The target is a thioredoxin family protein from Actinomycetota. The site comprised its N-terminal strand, the end of a helix with the loop that follows, and one face of the C-terminal helix. The binder was a nanobody, numbered sequentially along its chain rather than by an antibody scheme.

Target: MGRFGATQAPRVVLYKAEGCHLCGRAKAQLAELRDELGFELVEIAIDSDPELESRYRELIPVVEIDGERVCTYYVQPEPFRRKLAAAQAAAETTGL

Starting nanobody: QVQLQESGGGLVQAGGSLRLSCAASGSISSINARTWYRQAPGKQREWVATMARTGKPIYASSVEGRFTLSRDNAKNTVYLQMNSLKPEDTAVYYCNLVSRGLSYWGQGTQVTVSS

Computed backbone of the complex, before any changes:
Amino acid sequence: MGRFGATQAPRVVLYKAEGCHLCGRAKAQLAELRDELGFELVEIAIDSDPELESRYRELIPVVEIDGERVCTYYVQPEPFRRKLAAAQAAAETTGL
Amino acid sequence: QVQLQESGGGLVQAGGSLRLSCAASGSISSINARTWYRQAPGKQREWVATMARTGKPIYASSVEGRFTLSRDNAKNTVYLQMNSLKPEDTAVYYCNLVSRGLSYWGQGTQVTVSS
């Protein structure tokens, strides 16, 4: 990137399930962080997907940034902000 | 299209101060979050501080207490006041903004802190 350019912003994924109270709380926290930091938030329900159920059921809600797991069970805002910023920096080197 | 322009870098002795500016232009809200990163030669780019959309500043532990963010919404500009500078702060400082799924970067401004 030799000029003032743009790259794809990191994608934040929330793995969730129906009836999960912690997932609702995590979603609200992530929506607030999205409003602060400007990332894209994607929600994926694990219900009816045996592979996702096997991987995530005991850990939900699970938050990943660009495929890297950063939070399980509870969202911790300060660690999340640091990891998102690191992903932003890494994306600049790969998204060119 | 959004463009970011950093300025205010320079050479300063340890213990000194500098104020960096990140001016944004183009079709964006002046309340978008603005983040400072820095990259020293041979090192990975690291997060320094974020001015959130709400106006809440957030700092990396390595700079907290020494660096202060502020903003001027009328000029669409975020400032990084850097006090008590150390040789370890030597780096190119980059401004970053994320909007609508795209991450925008400025060209960077060099900060050199001599002992």

All structures and binding effects here were computed, and however plausible, none was measured.

At the start, the binder's CDR3 and the adjoining framework ran alongside the target's N-terminal strand, with backbone hydrogen bonds from G101, S103 and W105 to target A9, T7 and G5, respectively. Each trial changed the baseline, meaning the best design up to that point.

## Trial 1: position 103

S103A, in CDR3, was predicted to be favorable for binding and became the baseline. Alanine kept the backbone hydrogen bond to target T7 but lost serine's contact with target A9, while binder Y37 gained contact with target Q88. The hydroxyl was apparently dispensable at a position that bonded through its main chain.

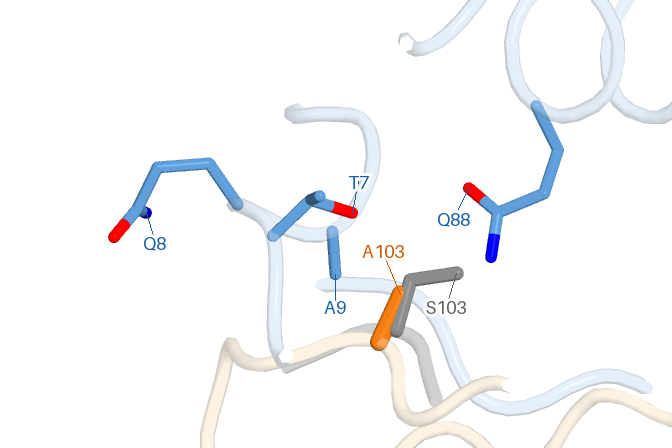
S103A near target T7, A9 and Q88, with the old side chain gray, the new one orange and target residues blue. These views use one predicted model apiece and draw its polar contacts as dashes; the text follows the consensus of the predictions, so the two can differ.

## Trial 2: positions 53, 96 and 101

The variant with R53M, N96Y and G101Q fell far short of the baseline in predicted binding. It could not be placed reliably on the target. Previously, binder N96 had hydrogen-bonded to target Q88, G101 had bonded to the target A9 backbone, and R53 had grazed target D35 and E36. No one change could be blamed.

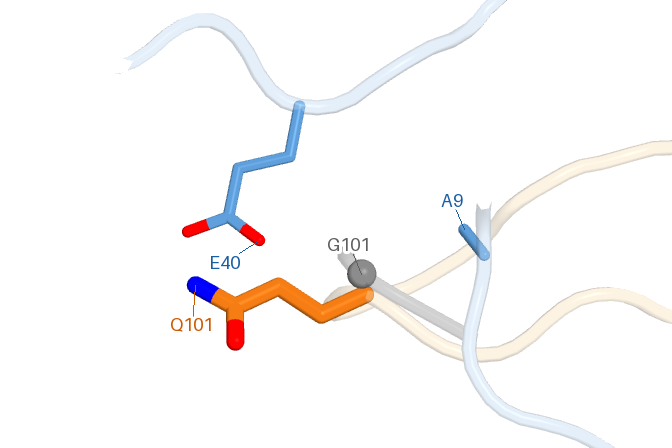
G101Q beside target A9 and E40.

## Trial 3: positions 58, 59 and 96

According to the model, I58V, Y59K and N96D together likely weakened binding greatly. Again no dependable pose emerged. The CDR2 residues I58 and Y59 had made little or no contact. As in trial 2, the amide that bonded to target Q88 was replaced, a possible but unproven cause.

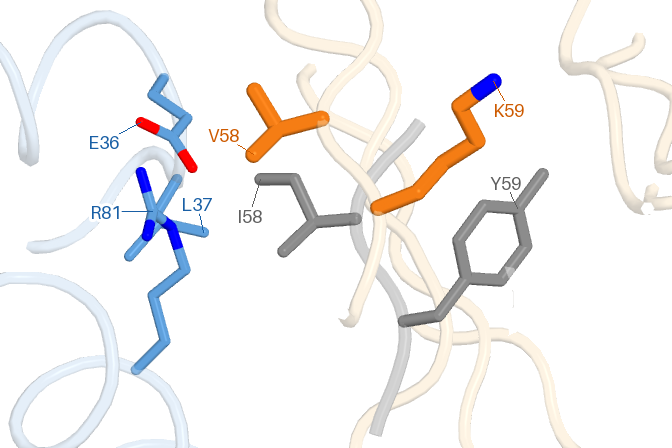
I58V and Y59K with target E36, L37 and R81.

## Trial 4: position 103

A103F was predicted to reduce affinity sharply. Alanine had paired with the backbone of target T7, whereas phenylalanine left the pose uncertain. The ring was probably too large for the space beside the target strand.

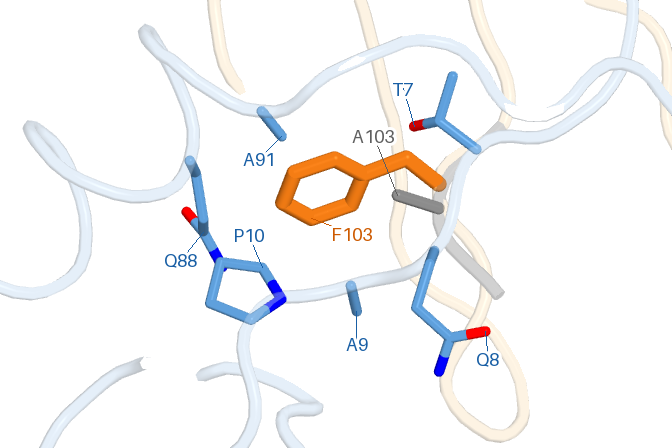
A103F among target T7, A9, P10 and Q88.

## Trial 5: positions 53, 59 and 98

With R53G, Y59D and V98W, the modelled interaction suffered, and no trustworthy pose was found. Of the three binder residues, only V98 had made firm contact, against target A9 and G38. Tryptophan may have crowded that spot, although the change was not tested alone.

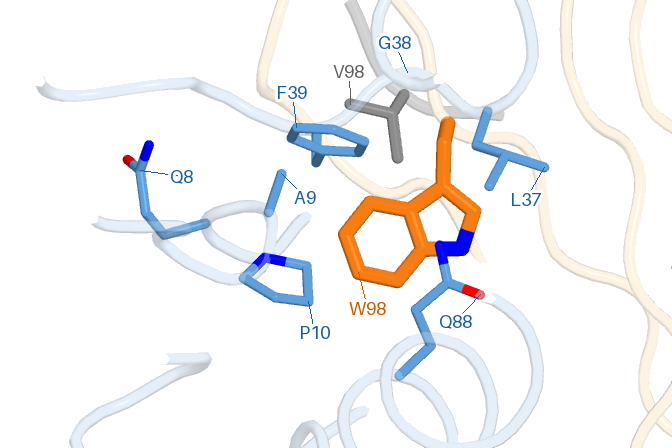
V98W near target A9, P10 and G38.

## Trial 6: positions 59 and 104

Introducing Y59W and Y104N left predicted affinity about unchanged, and the baseline stood. Neither aromatic residue at 59 made steady contact. Binder Y104 had rested against target A6, while asparagine only brushed target G5 and A6, suggesting that the ring contributed little.

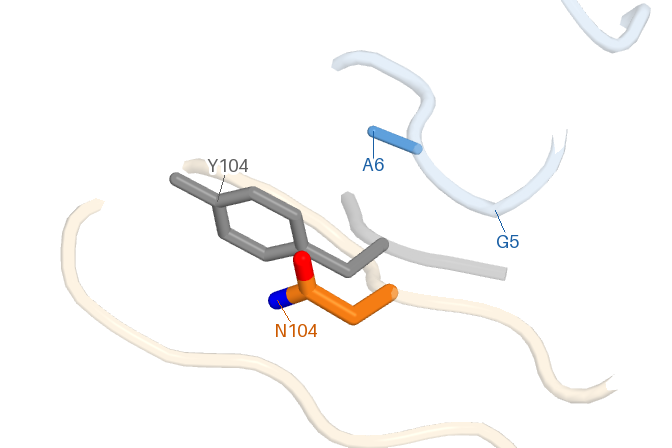
Y104N beside target G5 and A6.

## Trial 7: position 53

R53S, in CDR2, was predicted to be strongly favorable and was carried forward. Arginine had hardly reached target D35 and E36, despite their opposite charge. Serine hydrogen-bonded to the D35 backbone, nestled against E36 and paired with it backbone to backbone. Binder I31 also met target D35, and binder Y37 and R100 bonded to the backbones of target A85 and G38. The short side chain probably let the loop approach the end of the helix, where backbone carbonyls are typically exposed.

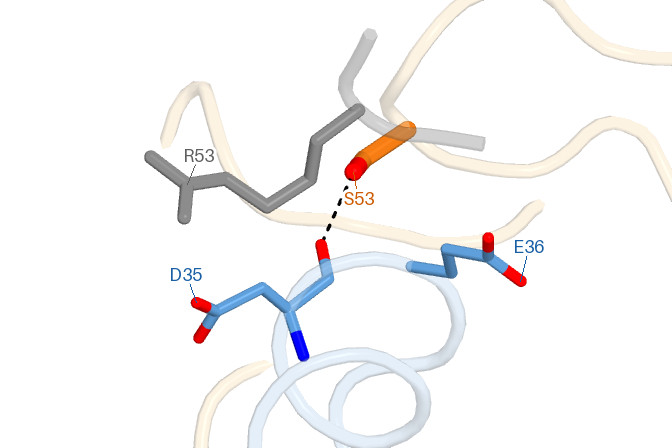
R53S beside target D35 and E36.

## Trial 8: position 101

In predicted binding, the G101L variant underperformed the baseline. Glycine had bonded to the backbones of both target A9 and G38. Leucine kept the first bond and touched target E40, but both G101 and binder R100 lost their bonds to G38, and binder A103 lost contact with target A9. In this setting, the added contact apparently did not repay those losses.

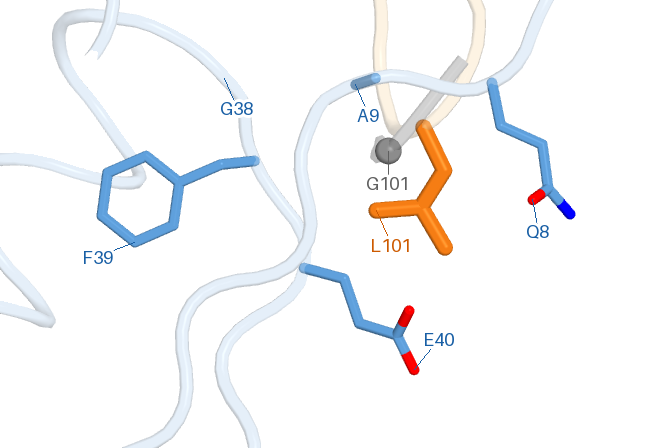
G101L among target A9, G38 and E40.

## Trial 9: positions 50, 52 and 101

The model indicated that T50I, A52G and G101L together likely enhanced binding, and all three entered the baseline. Threonine had only skimmed target L37, whereas isoleucine lay against target A85, a suitable nonpolar partner. Glycine gave up alanine's close contact with target E36, and leucine reached target F39 and E40. Binder N32 settled against target L37 and G38 and bonded to the D35 backbone, as I31 and S53 lost their contacts there. An approach between two like charges, binder K56 and target R81, also disappeared.

Because G101L alone had been unfavorable, the gain seemed to depend on one or both CDR2 changes.

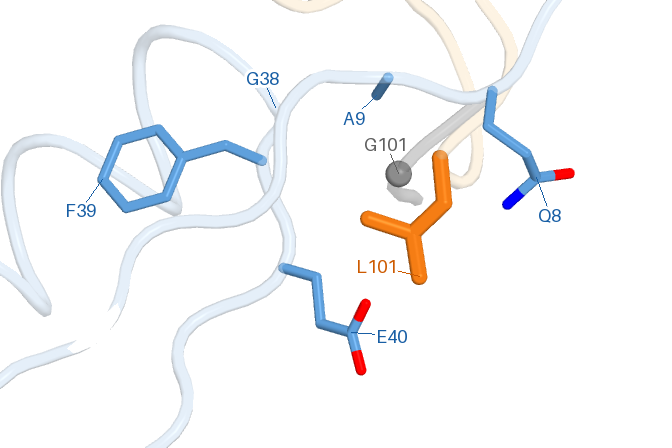
G101L among target A9, F39 and E40.

## Trial 10: positions 33, 53 and 98

A33N, S53Y and V98W were predicted to lower affinity greatly. The pose shifted. Binder residue 33 left the backbone of target L37 to bond with Q88, residue 53 lost its hold on target E36, and residue 98 moved from target G38 to A9, Q88 and E92. Binder N32 lost its contacts too. Three larger side chains had probably pushed the binder off the helix end and loop.

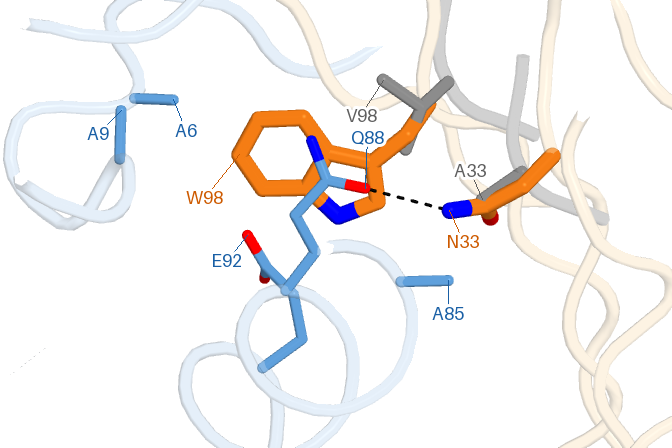
V98W and A33N with target A9, Q88 and E92, the old binder laid onto the new pose.

## Trial 11: positions 32, 96 and 101

The modelled interaction was essentially unaffected by N32K, N96M and L101T, which were not kept. Lysine retained the bond to the target D35 backbone and spread over D35 and E36. Methionine leaned on target Q88, which N96 by now hardly reached. Threonine kept the bond to target A9 but lost E40. Gains elsewhere may have been offset as binder T54 let go of target E36.

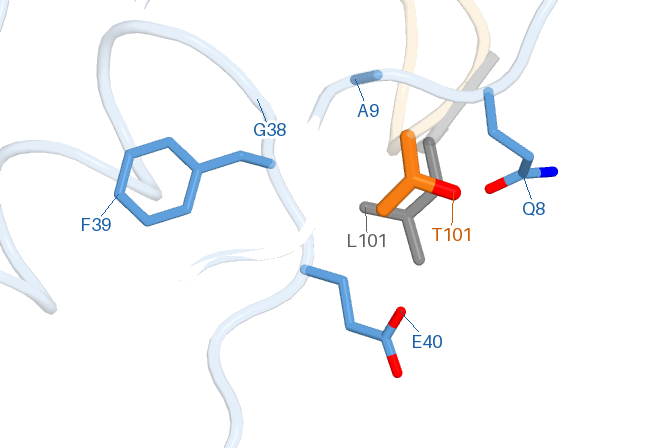
L101T near target A9, F39 and E40.

## Trial 12: positions 58 and 101

Introducing I58Y and L101A left computed affinity much the same, so the baseline remained. Tyrosine extended the contact from target R81 to E78. Alanine traded contact with target F39 and E40 for a backbone bond to G38. Binder A33 and T54 lost hydrogen bonds to target L37 and E36, perhaps cancelling the gains.

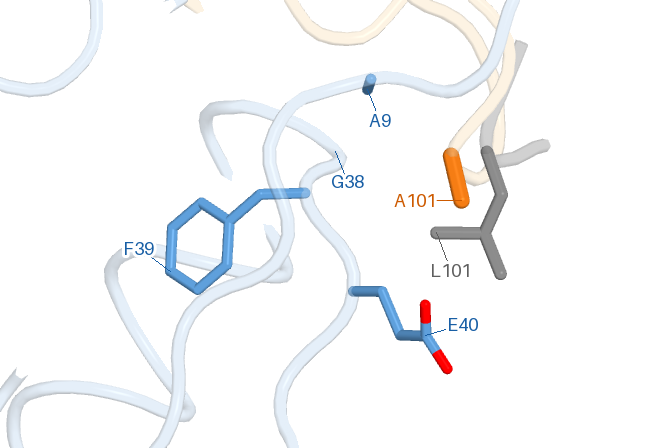
L101A near target A9, G38 and E40.

## Trial 13: positions 59 and 98

Y59I with V98I was predicted to favor binding, and both were adopted. Residue 59, previously without steady contact, now hydrogen-bonded through its backbone to target R82, which binder I58 also reached. Isoleucine at 98 kept valine's contact with target G38 and added P10, plausibly filling a small nonpolar space. Binder S53 gained a bond to the target E36 backbone, while L101 lost target F39. The two changes could not be credited separately.

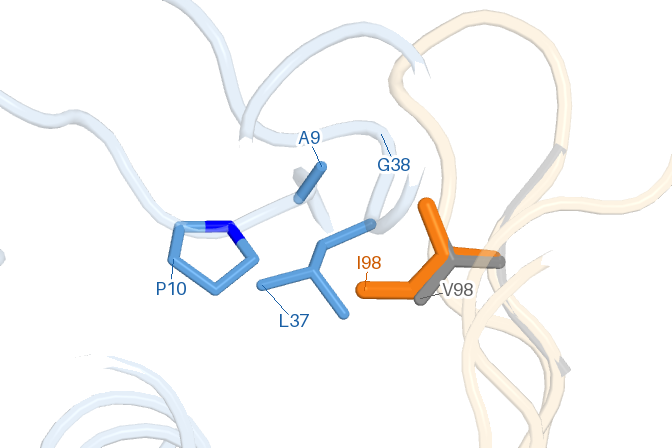
V98I beside target P10 and G38.

## Trial 14: positions 52, 58 and 103

The variant with G52R, I58V and A103L trailed the baseline badly in predicted binding. Its placement was unresolved. Binder G52 had sat near target E36 and L37, I58 against target E78, R81 and R82, and A103 along target T7. Crowding at 52 or 103 was plausible, the latter echoing trial 4.

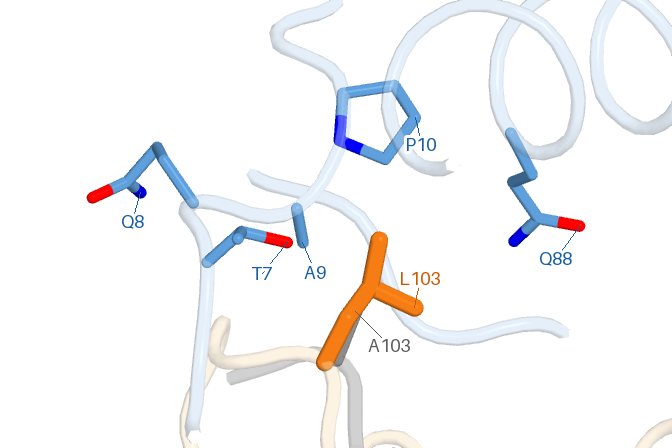
A103L among target T7, A9 and Q88.

## Trial 15: positions 53 and 103

By the model's account, S53H and A103N likely diminished binding severely. Yet both residues kept their main-chain pairing, with target E36 and T7 respectively. Histidine bonded to the target D35 backbone in place of serine's second bond to E36, and asparagine added a bond to target Q88. The contacts did not explain the result, although both changes enlarged positions where small residues had done well.

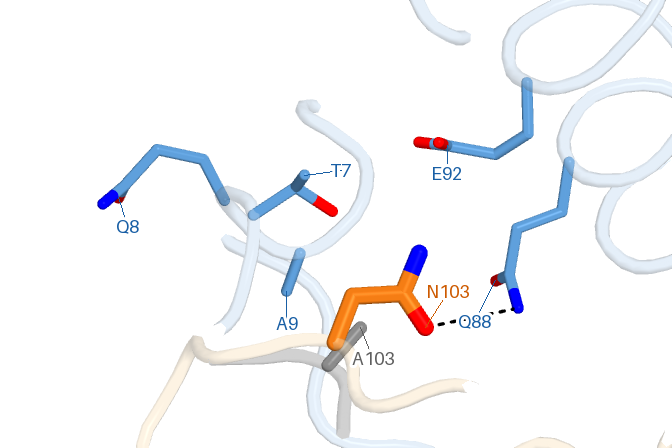
A103N near target T7 and Q88.

## Trial 16: positions 50, 59 and 101

I50M, I59R and L101M were predicted roughly to preserve affinity and were not retained. Methionine at 50 reached beyond target A85 to L37 and R81, arginine kept the backbone bond to target R82, and methionine at 101 added one to target G38. Against these gains, binder S53 loosened its hold on target E36.

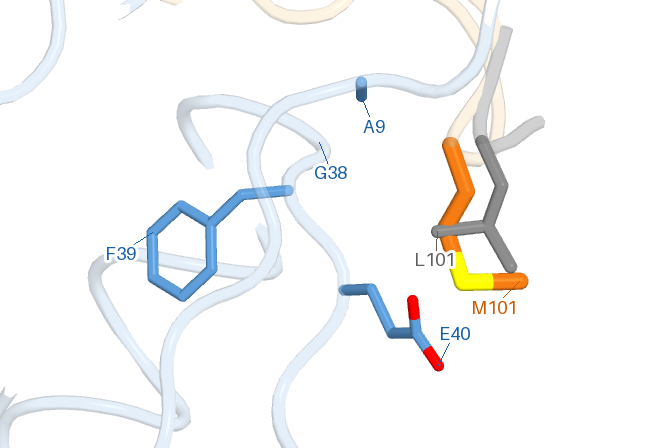
L101M among target A9, G38 and E40.

## The design and its lessons

The best design came from trial 13 and carried T50I, A52G, R53S, Y59I, V98I, G101L and S103A. It was predicted to bind far better than the start, with a confidently modelled interface.

Final nanobody: QVQLQESGGGLVQAGGSLRLSCAASGSISSINARTWYRQAPGKQREWVAIMGSTGKPIIASSVEGRFTLSRDNAKNTVYLQMNSLKPEDTAVYYCNLISRLLAYWGQGTQVTVSS

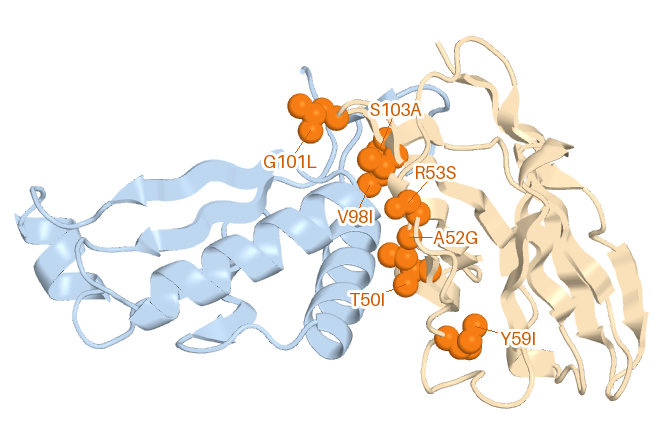
The whole final complex, target pale blue and binder pale orange, with side chains that differ from the start as orange spheres.

The predictions favored a binder that gripped this target largely through backbone hydrogen bonds. Binder residues 101, 103 and 105 paired with target A9, T7 and G5, while N32, A33 and S53 held the main chain of target D35 to L37. Small side chains were preferred at the two positions where single changes helped: serine at 53 and alanine at 103.

Medium-sized nonpolar side chains suited binder position 50, against target A85, and position 98, against target P10 and G38, although both arrived with other changes. Binder Y37, W47, I58 and W105 covered the target's C-terminal helix. Positions 59 and 104 appeared tolerant, as did 101 once CDR2 had changed.

The predictions argued most directly against a bulky ring at 103 and a long arginine at 53. Evidence from combined changes also cautioned against enlarging 33 or 52, or placing tryptophan at 98. Added side-chain contacts generally brought no predicted benefit when existing hydrogen bonds to target D35 through G38 were lost without replacement.